Student: Let's start with the pair itself. The target is the C-terminal domain of a Rad21/Rec8-like protein from Pentapetalae, a family whose members help form the cohesin ring that holds sister chromatids together.
Target sequence: MPCDESRLLENSGWSSRTRAVAKYLQNLLEDEAVHGHKVLSMDSLLARKTRKEASRMFFETLVLKTRDYIHVEQVKPFDNICVKAGAKLMKSDF
Starting binder, 66 residues: EEEEEEEEEIIELLEEIAELLEEVKDPELFIRFARMAVAALSAGSSRALRRAIRRIRRIMKKYGLQ

Structure prediction before any mutation:
Amino acid sequence: MPCDESRLLENSGWSSRTRAVAKYLQNLLEDEAVHGHKVLSMDSLLARKTRKEASRMFFETLVLKTRDYIHVEQVKPFDNICVKAGAKLMKSDF
Amino acid sequence: EEEEEEEEEIIELLEEIAELLEEVKDPELFIRFARMAVAALSAGSSRALRRAIRRIRRIMKKYGLQ
């Protein structure tokens, strides 16, 4: 019987928060791909959260960007923030 | 190796930005600071993030949040 998470433990040293956010984004971005939209807005990620929750979500999202799990783009500098899945995000278990 | 050292510094600076954002109650200002941080991160250097942090702190002081 295969081990859980398919034994892809690249993220074994991550905090539980970072891992949870990665799993959350993986699920959200899979849903957006099904609807033909492969983009998620930062505004939607942070909606309906307390300031503490929003700041932690923002931090973890940018950590994942820094580690090349997601792509973060703006059409113009300081414009709306778009989040797209990177290849690593979709191939990983969290 | 030098890139891994910068990556860790970038993550430390991102944590500092997140701590600043916890102080911001105005949702429009929160998003403004988030956009500033993303623009700086897109530049790919810790220097850009340090500049963004100084700018965020200056704006917060102007609005009486620090």
How does the binder sit?

Tutor: It is a small bundle of three helices, and the first two do the touching. On helix 1, binder residues Ile11, Leu14, Glu15, Ala18 and Leu21 run along the target's Phe59 and Phe58, with Leu62 and Val63 close by. Two acids on that helix, Glu7 and Glu22, form salt bridges with the target's Arg67 and Arg56. On helix 2, Ala34, Ala37, Val38 and Leu41 cover the other side of Phe58 and Leu62, while Arg35 reaches the target's 78 to 81 stretch. Helix 3 stays off the target. Keep in mind that the structures and the effects on binding are presumably fair guesses from a structure prediction model, not measured results.

Student: The first mutant has two swaps on helix 1, Glu15 to His and Ile17 to Val. In the parent, Glu15 lies against the target's Phe59 and Ile17 only grazes Phe58. Compared with the parent, has binding improved?

Tutor: No, predicted binding is on a par, so the parent stays. His15 still rests on Phe59 and Val17 still grazes Phe58. Probably little changes because both swaps keep the contacts that were there.

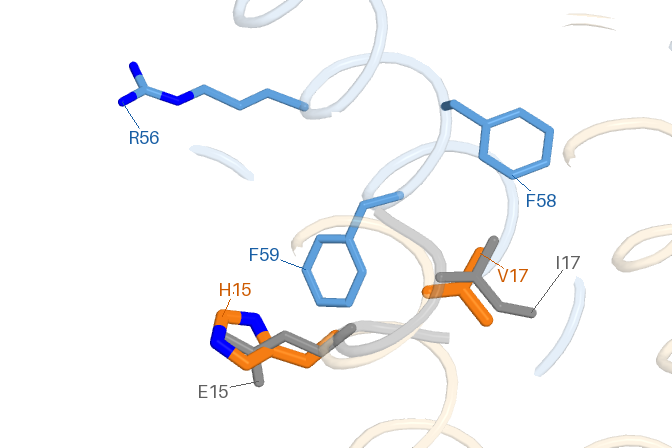
Close-up of Glu15 to His and Ile17 to Val, with the target's Arg56, Phe58 and Phe59; the old side chains are gray, the new ones orange and the target's residues blue. These views use one predicted model apiece and draw its polar contacts as dashes; some don't hold up in repeat predictions, and the text doesn't count them.

Student: Next, Ile10 to Ser with Glu15 to Met. Ile10 sits at the edge, just reaching the target's Thr66, and Glu15 is again the residue on Phe59. Does this pair weaken or strengthen the grip?

Tutor: It weakens it, by the prediction, and the parent is kept. Yet Ser10 still brushes Thr66 and Met15 still covers Phe59. The one listed loss is remote, where the binder's Ala39 leaves the target's Phe78. The contacts don't really explain the drop, and the two swaps can't be separated.

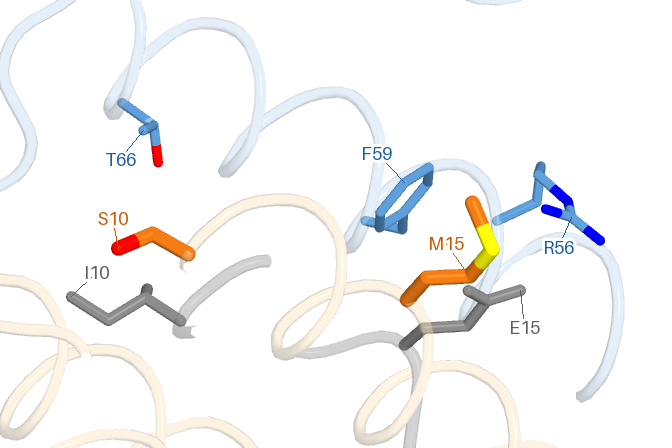
Close-up of Glu15 to Met and Ile10 to Ser, with the target's Arg56, Phe59 and Thr66.

Student: Now Lys25 to Pro, in the loop between helices 1 and 2, plus Leu41 to Lys on helix 2. Lys25 is at the fringe near the target's Arg51, and Leu41 lies over Leu62 and Lys65. Would this mutant be preferred over the parent?

Tutor: No, the parent is predicted to bind better and remains in place. Lys41 now sits near the target's Lys65 and touches Thr66, and the binder's Val38 loses Leu62. A likely reason is that two positive charges repel each other where a greasy side chain used to be, though Pro25 came along too.

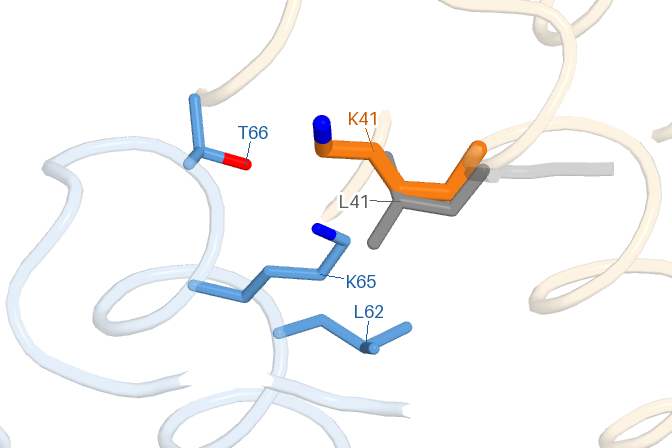
Close-up of Leu41 to Lys, with the target's Leu62, Lys65 and Thr66.

Student: I'm worried that Glu8 to Lys with Ala18 to Asp might wreck binding. Glu8 only skims the target's Arg67, while Ala18 is tucked against Phe59. Should I be?

Tutor: Yes, binding is predicted to worsen by a wide margin, so the parent stands. Asp18 still meets Phe59, but Lys8 touches nothing steadily, and nearby Glu7, Ile11 and Glu22 each lose a contact. A charge pressed against an aromatic ring is a plausible culprit, but Lys8 may share the blame.

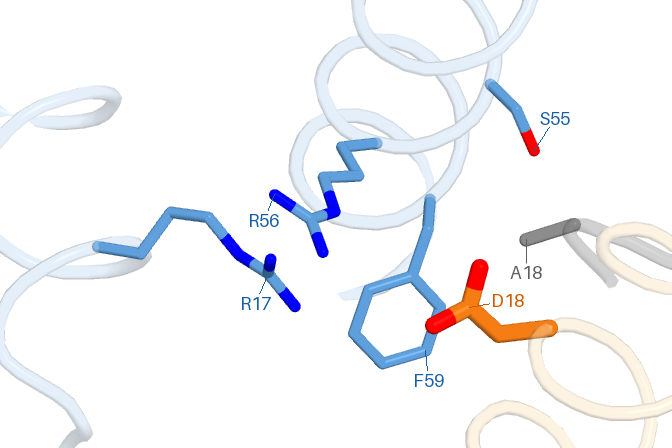
Close-up of Ala18 to Asp, with the target's Arg17, Ser55, Arg56 and Phe59.

Student: Leu14 to Ile and Arg35 to Thr come next. Leu14 fills in against the target's Phe59 and Leu62. Arg35 hydrogen-bonds to Asn80, lies along Phe78, Asp79 and Ile81, and its backbone bonds to Gln74. Has binding improved on the parent?

Tutor: No, it is predicted to decline sharply, and the parent is unchanged. Ile14 keeps both of its neighbors. Thr35 is left with Gln74 alone, and binder residues Met36 and Val38 lose contacts as well. My inference is that Thr is too short to span what Arg covered, though Ile14 can't be cleared.

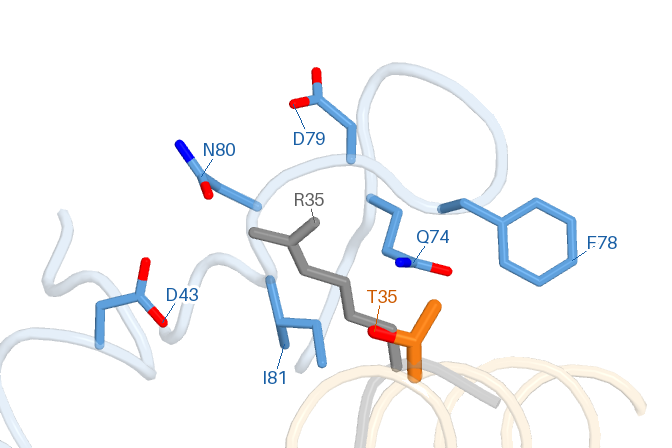
Close-up of Arg35 to Thr, with the target's Asp43, Gln74, Phe78, Asp79, Asn80 and Ile81.

Student: What about Glu22 to Gln with Arg55 to Phe? Glu22 has the salt bridge to the target's Arg56 and also touches Lys52. The binder's Arg55 is on helix 3, away from the target. Is the grip weaker or stronger?

Tutor: Weaker, according to the prediction, so the parent carries on. Gln22 still touches Lys52, and its backbone bonds to the target's Arg51, but the salt bridge is gone. Phe55 touches the target no more than Arg55 did. Losing the negative charge beside Arg56 and Lys52 is the likelier cost.

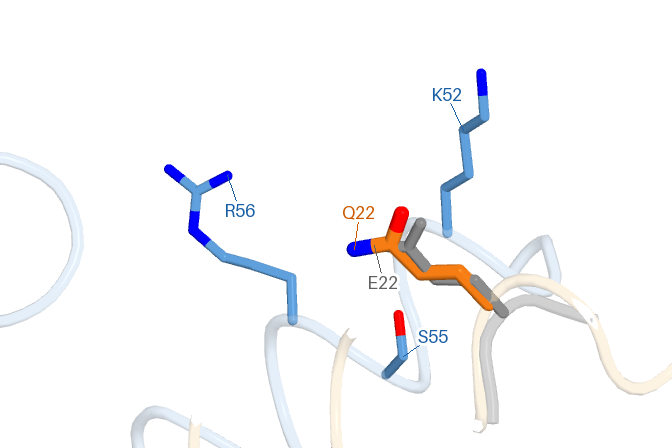
Close-up of Glu22 to Gln, with the target's Lys52, Ser55 and Arg56.

Student: Then two histidines, Ala18 to His and Val38 to His. Ala18 is the small residue on Phe59. Val38 is central to helix 2, touching the target's Phe58, Leu62, Val72, Gln74 and Ile81. Would this one be preferred?

Tutor: No, the parent is predicted to bind far better and is kept. The model can't place this mutant reliably, so there are no new contacts to read. Perhaps a bulkier, more polar side chain fits badly in such greasy surroundings, but which histidine matters more is open.

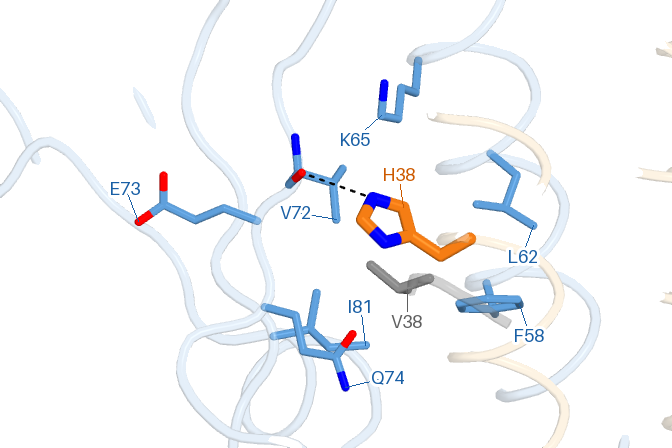
Close-up of Val38 to His, with the target's Phe58, Leu62, Lys65, Val72, Glu73, Gln74 and Ile81.

Student: I'm worried about Glu8 to Lys paired with Leu21 to Glu. Glu8 skims Arg67 as before, and Leu21 lies on the target's Phe58. Is binding at risk?

Tutor: Yes, a large loss is predicted, and the parent holds. Again the placement is too uncertain to give contacts. Putting a charge where Leu21 met an aromatic ring probably hurts. Still, Lys8 has now been present in two heavy losses, so it stays under suspicion.

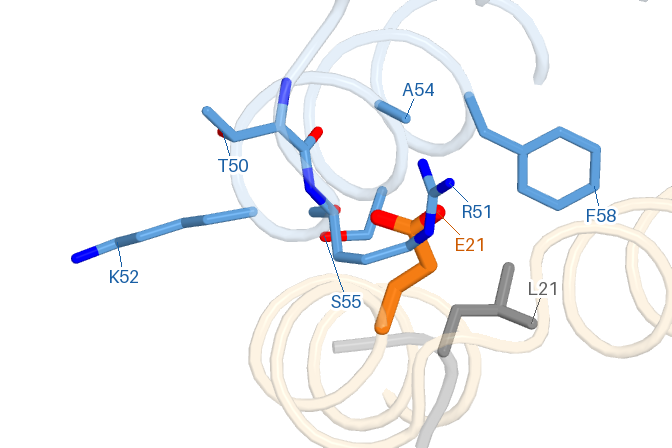
Close-up of Leu21 to Glu, with the mutant laid onto the earlier design's pose and the target's Thr50, Arg51, Lys52, Ala54, Ser55 and Phe58.

Student: Glu15 to Lys and Phe30 to Tyr, then. Glu15 is on Phe59, and Phe30, at the start of helix 2, covers the target's Arg51 and Ala54. Does binding improve?

Tutor: No, it is predicted to decline, so the parent remains. That is instructive, because Tyr30 keeps both neighbors and adds side-chain hydrogen bonds to Ser55 and to the backbone of Ala54 and Ser55. Lys15 still touches Phe59. The contacts don't explain the loss; they only show that extra hydrogen bonds don't guarantee a gain.

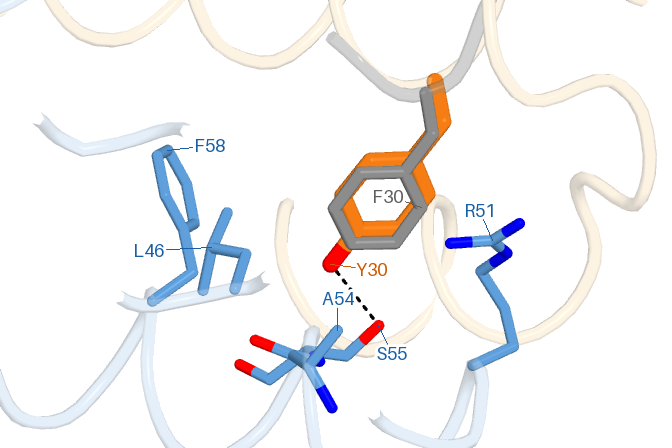
Close-up of Phe30 to Tyr, with the target's Leu46, Arg51, Ala54, Ser55 and Phe58.

Student: Now Leu14 to Val with Glu22 to Trp. Leu14 fills the space by Phe59 and Leu62, and Glu22 pairs with the target's Arg56 and touches Lys52. Weaker or stronger?

Tutor: Much weaker, by the prediction, and the parent is retained. No trustworthy placement comes out, so the new contacts are unknown. Trp22 gives up the acid that faced two basic target residues, which may be part of it, but the shorter Val14 could matter just as much.

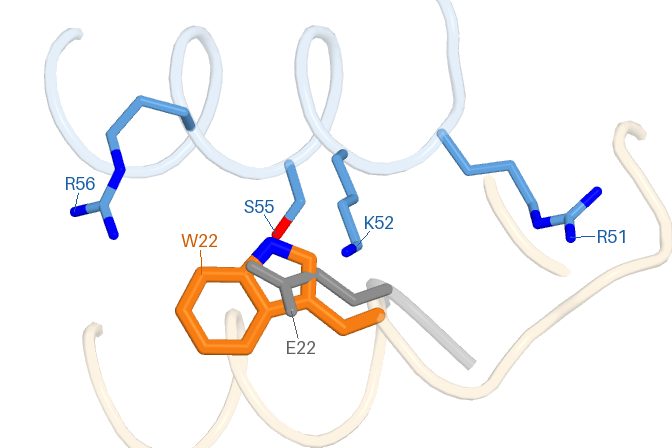
Close-up of Glu22 to Trp, with the target's Arg51, Lys52, Ser55 and Arg56.

Student: The next mutant goes larger at the same spot, with Leu14 to Phe, plus Ala39 to Leu. Ala39 touches the target's Phe78, and its backbone bonds to Gln74. Is it preferred over the parent?

Tutor: No, the parent is predicted to bind better and stays. Phe14 actually gains neighbors, adding Val63 and Thr66 to Phe59 and Leu62. Leu39 merely grazes Gln74, and Val38 loses Leu62. Perhaps the bulkier ring crowds helix 1 and shifts helix 2, but Leu39 could be responsible too.

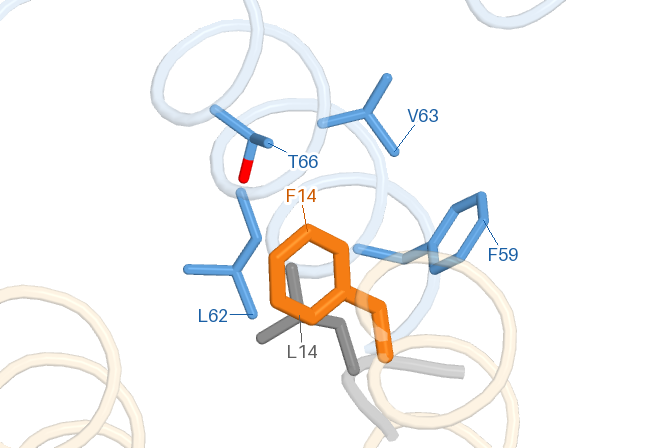
Close-up of Leu14 to Phe, with the target's Phe59, Leu62, Val63 and Thr66.

Student: Ala39 to Leu returns, this time with Met36 to Tyr. Met36 rests on the target's Phe78, close to where Ala39 touches it. I'm worried this one wrecks binding. Should I be?

Tutor: No, it is predicted to leave binding about where it was, so the parent is still the one to build on. Leu39 holds on to Phe78, Tyr36 finds no lasting contact, and the binder's Arg35 loses its bond to Asn80. So Leu39 is not ruinous in itself, which puts somewhat more suspicion on Phe14 in the previous mutant.

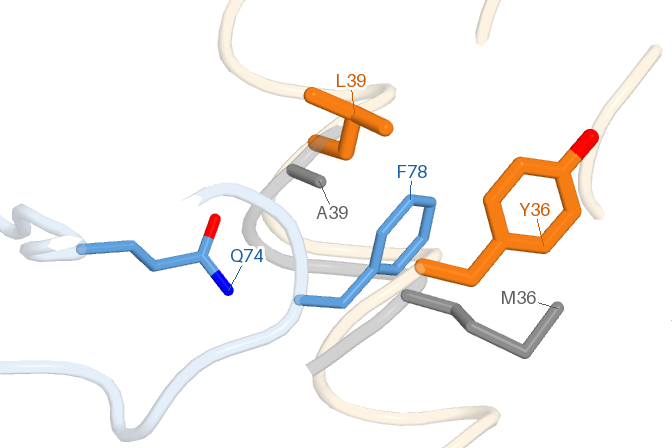
Close-up of Ala39 to Leu and Met36 to Tyr, with the target's Gln74 and Phe78.

Student: Leu21 to Arg and Leu41 to Tyr are next. Leu21 is on Phe58, and Leu41 covers the target's Leu62 and Lys65. Any improvement?

Tutor: No, a steep decline is predicted, and the parent is untouched. The mutant can't be placed with confidence. Arg21 puts a charge where a greasy side chain met Phe58, which is the simpler explanation, though Tyr41 isn't ruled out.

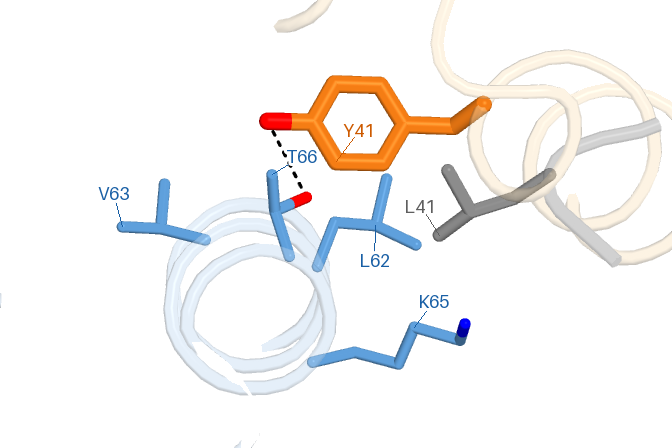
Close-up of Leu41 to Tyr, with the target's Leu62, Val63, Lys65 and Thr66.

Student: Then Ala18 to Met with Ala34 to Val. Both alanines are small and face aromatic rings, Ala18 on the target's Phe59 and Ala34 on Phe58. Does the pair weaken or strengthen the grip?

Tutor: It strengthens it, by the prediction, so Met18 and Val34 carry forward in a new parent. Met18 reaches Ser55 and Arg56 as well as Phe59, and Val34 stays on Phe58. Ile10 gains Thr66, while Arg35 gives up Ile81. The likely reason is more greasy surface against the rings, with credit shared between the two.

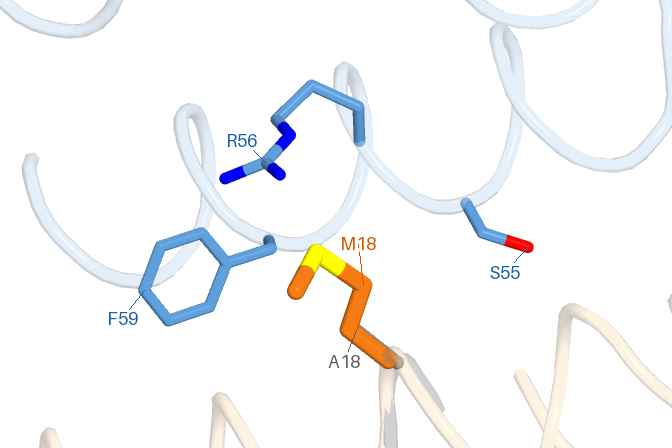
Close-up of Ala18 to Met, with the target's Ser55, Arg56 and Phe59.

Student: On that new parent, Glu7 to Tyr and Arg35 to Leu. Glu7 has its salt bridge to the target's Arg67 and touches Thr66. Arg35 now lies on Phe78 and Asp79 and bonds to Asn80. Would this mutant be preferred?

Tutor: No, the parent is predicted to bind far better and stays. No dependable placement emerges. Both swaps remove a side chain that makes a polar link to the target, and neither replacement carries a charge, so either loss might be to blame.

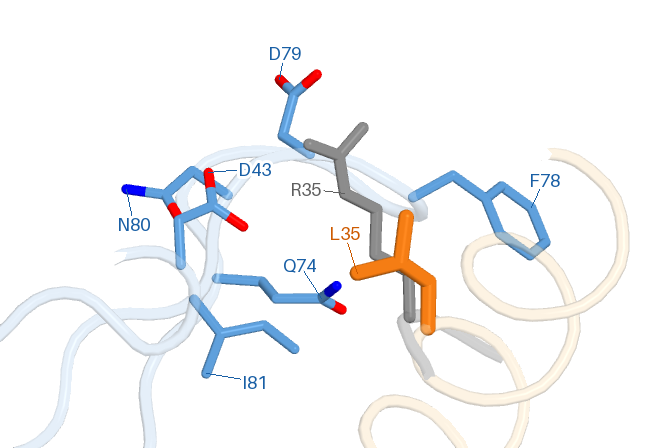
Close-up of Arg35 to Leu, with the target's Asp43, Gln74, Phe78, Asp79, Asn80 and Ile81.

Student: I'm worried about Ile17 to Phe with Leu21 to Val, even though both stay greasy. Ile17 grazes the target's Phe58, and Leu21 lies on it. Is that a real concern?

Tutor: Yes, binding is predicted to fall a long way, and the parent is kept. The placement is again unreliable. Since Val17 was harmless earlier, size seems to matter here: Phe17 may be too large, or Val21 too small. Greasiness alone isn't enough.

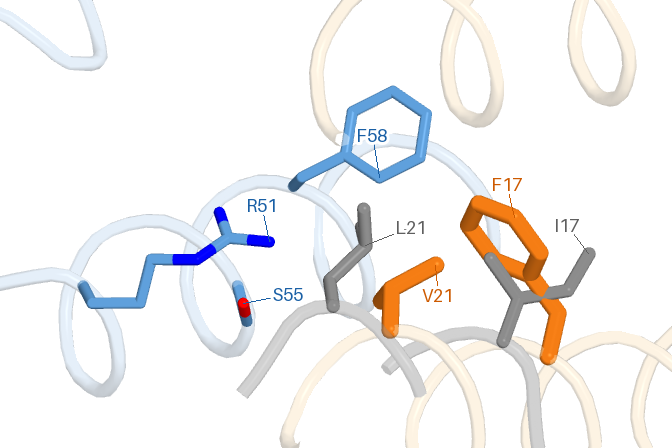
Close-up of Leu21 to Val and Ile17 to Phe, with the target's Arg51, Ser55 and Phe58.

Student: Lys25 to Pro comes back, now with Arg35 to Gln. In this parent Lys25 sits against the target's Arg51, like charge to like, and Arg35 has the contacts you just heard. Has binding improved?

Tutor: Yes, it is predicted to improve, and both swaps are carried forward. Gln35 bonds to Gln74 and to the backbone of Asp79, and touches Phe78 and Ile81. The backbones of Val24 and Pro25 bond to Arg51, and Phe30 regains it, while Glu22 lets it go. Removing a positive charge beside Arg51 probably helps, but Gln35 may deserve as much credit.

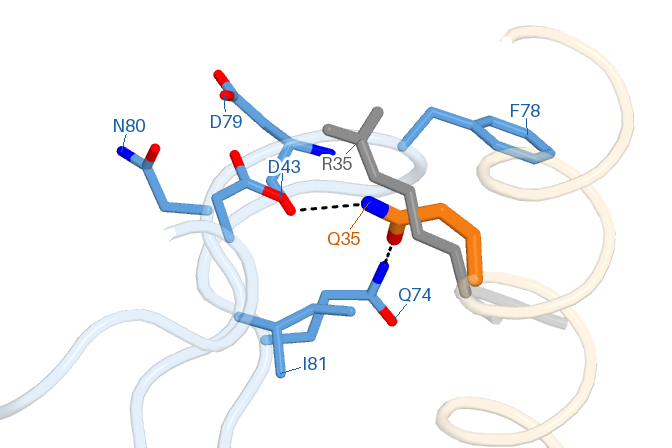
Close-up of Arg35 to Gln, with the target's Asp43, Gln74, Phe78, Asp79, Asn80 and Ile81.

Student: So which design is the overall best?

Tutor: This last one, with Met18, Pro25, Val34 and Gln35. It is predicted to bind better than the starting design, and its modelled interface is a confident one.
Final binder: EEEEEEEEEIIELLEEIMELLEEVPDPELFIRFVQMAVAALSAGSSRALRRAIRRIRRIMKKYGLQ

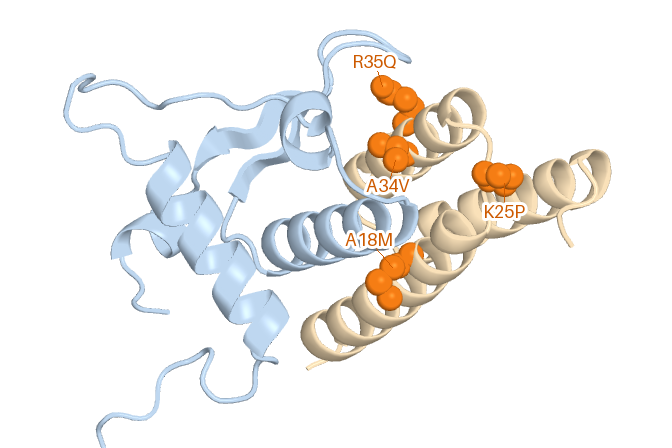
The whole final complex, with the target in pale blue, the binder in pale orange, and the side chains that differ from the start as orange spheres.

Student: What does this target want from a binder, then?

Tutor: The predictions favor a well-fitted greasy core around the target's Phe58, Phe59 and Leu62. On the binder, Leu14 and Leu21 look best left as leucine, since every replacement tried there lost, though always with a partner swap. Position 18 favors a long greasy side chain such as Met, while Asp and His came with heavy losses. On helix 2, Val34, Ala37 and Val38 serve Phe58, and Leu41 should stay greasy, because Lys and Tyr both appeared in losing mutants.

Around that core the target is basic, so acids suit the rim: Glu7 by Arg67, and Glu22 by Lys52 and Arg56. Position 35 favors a side chain that is both long and polar. Arg served and Gln came with a gain, whereas Thr and Leu came with large losses. Pro25 appeared in one loss and one gain, so its own worth is unsettled. Some places are more forgiving, such as His at 15 or Val at 17.

What to avoid is a charge facing the aromatic rings, a positive charge beside the target's lysines and arginines, and the assumption that more contacts or hydrogen bonds mean tighter binding. Phe14 and Tyr30 both gained contacts in mutants predicted to be worse.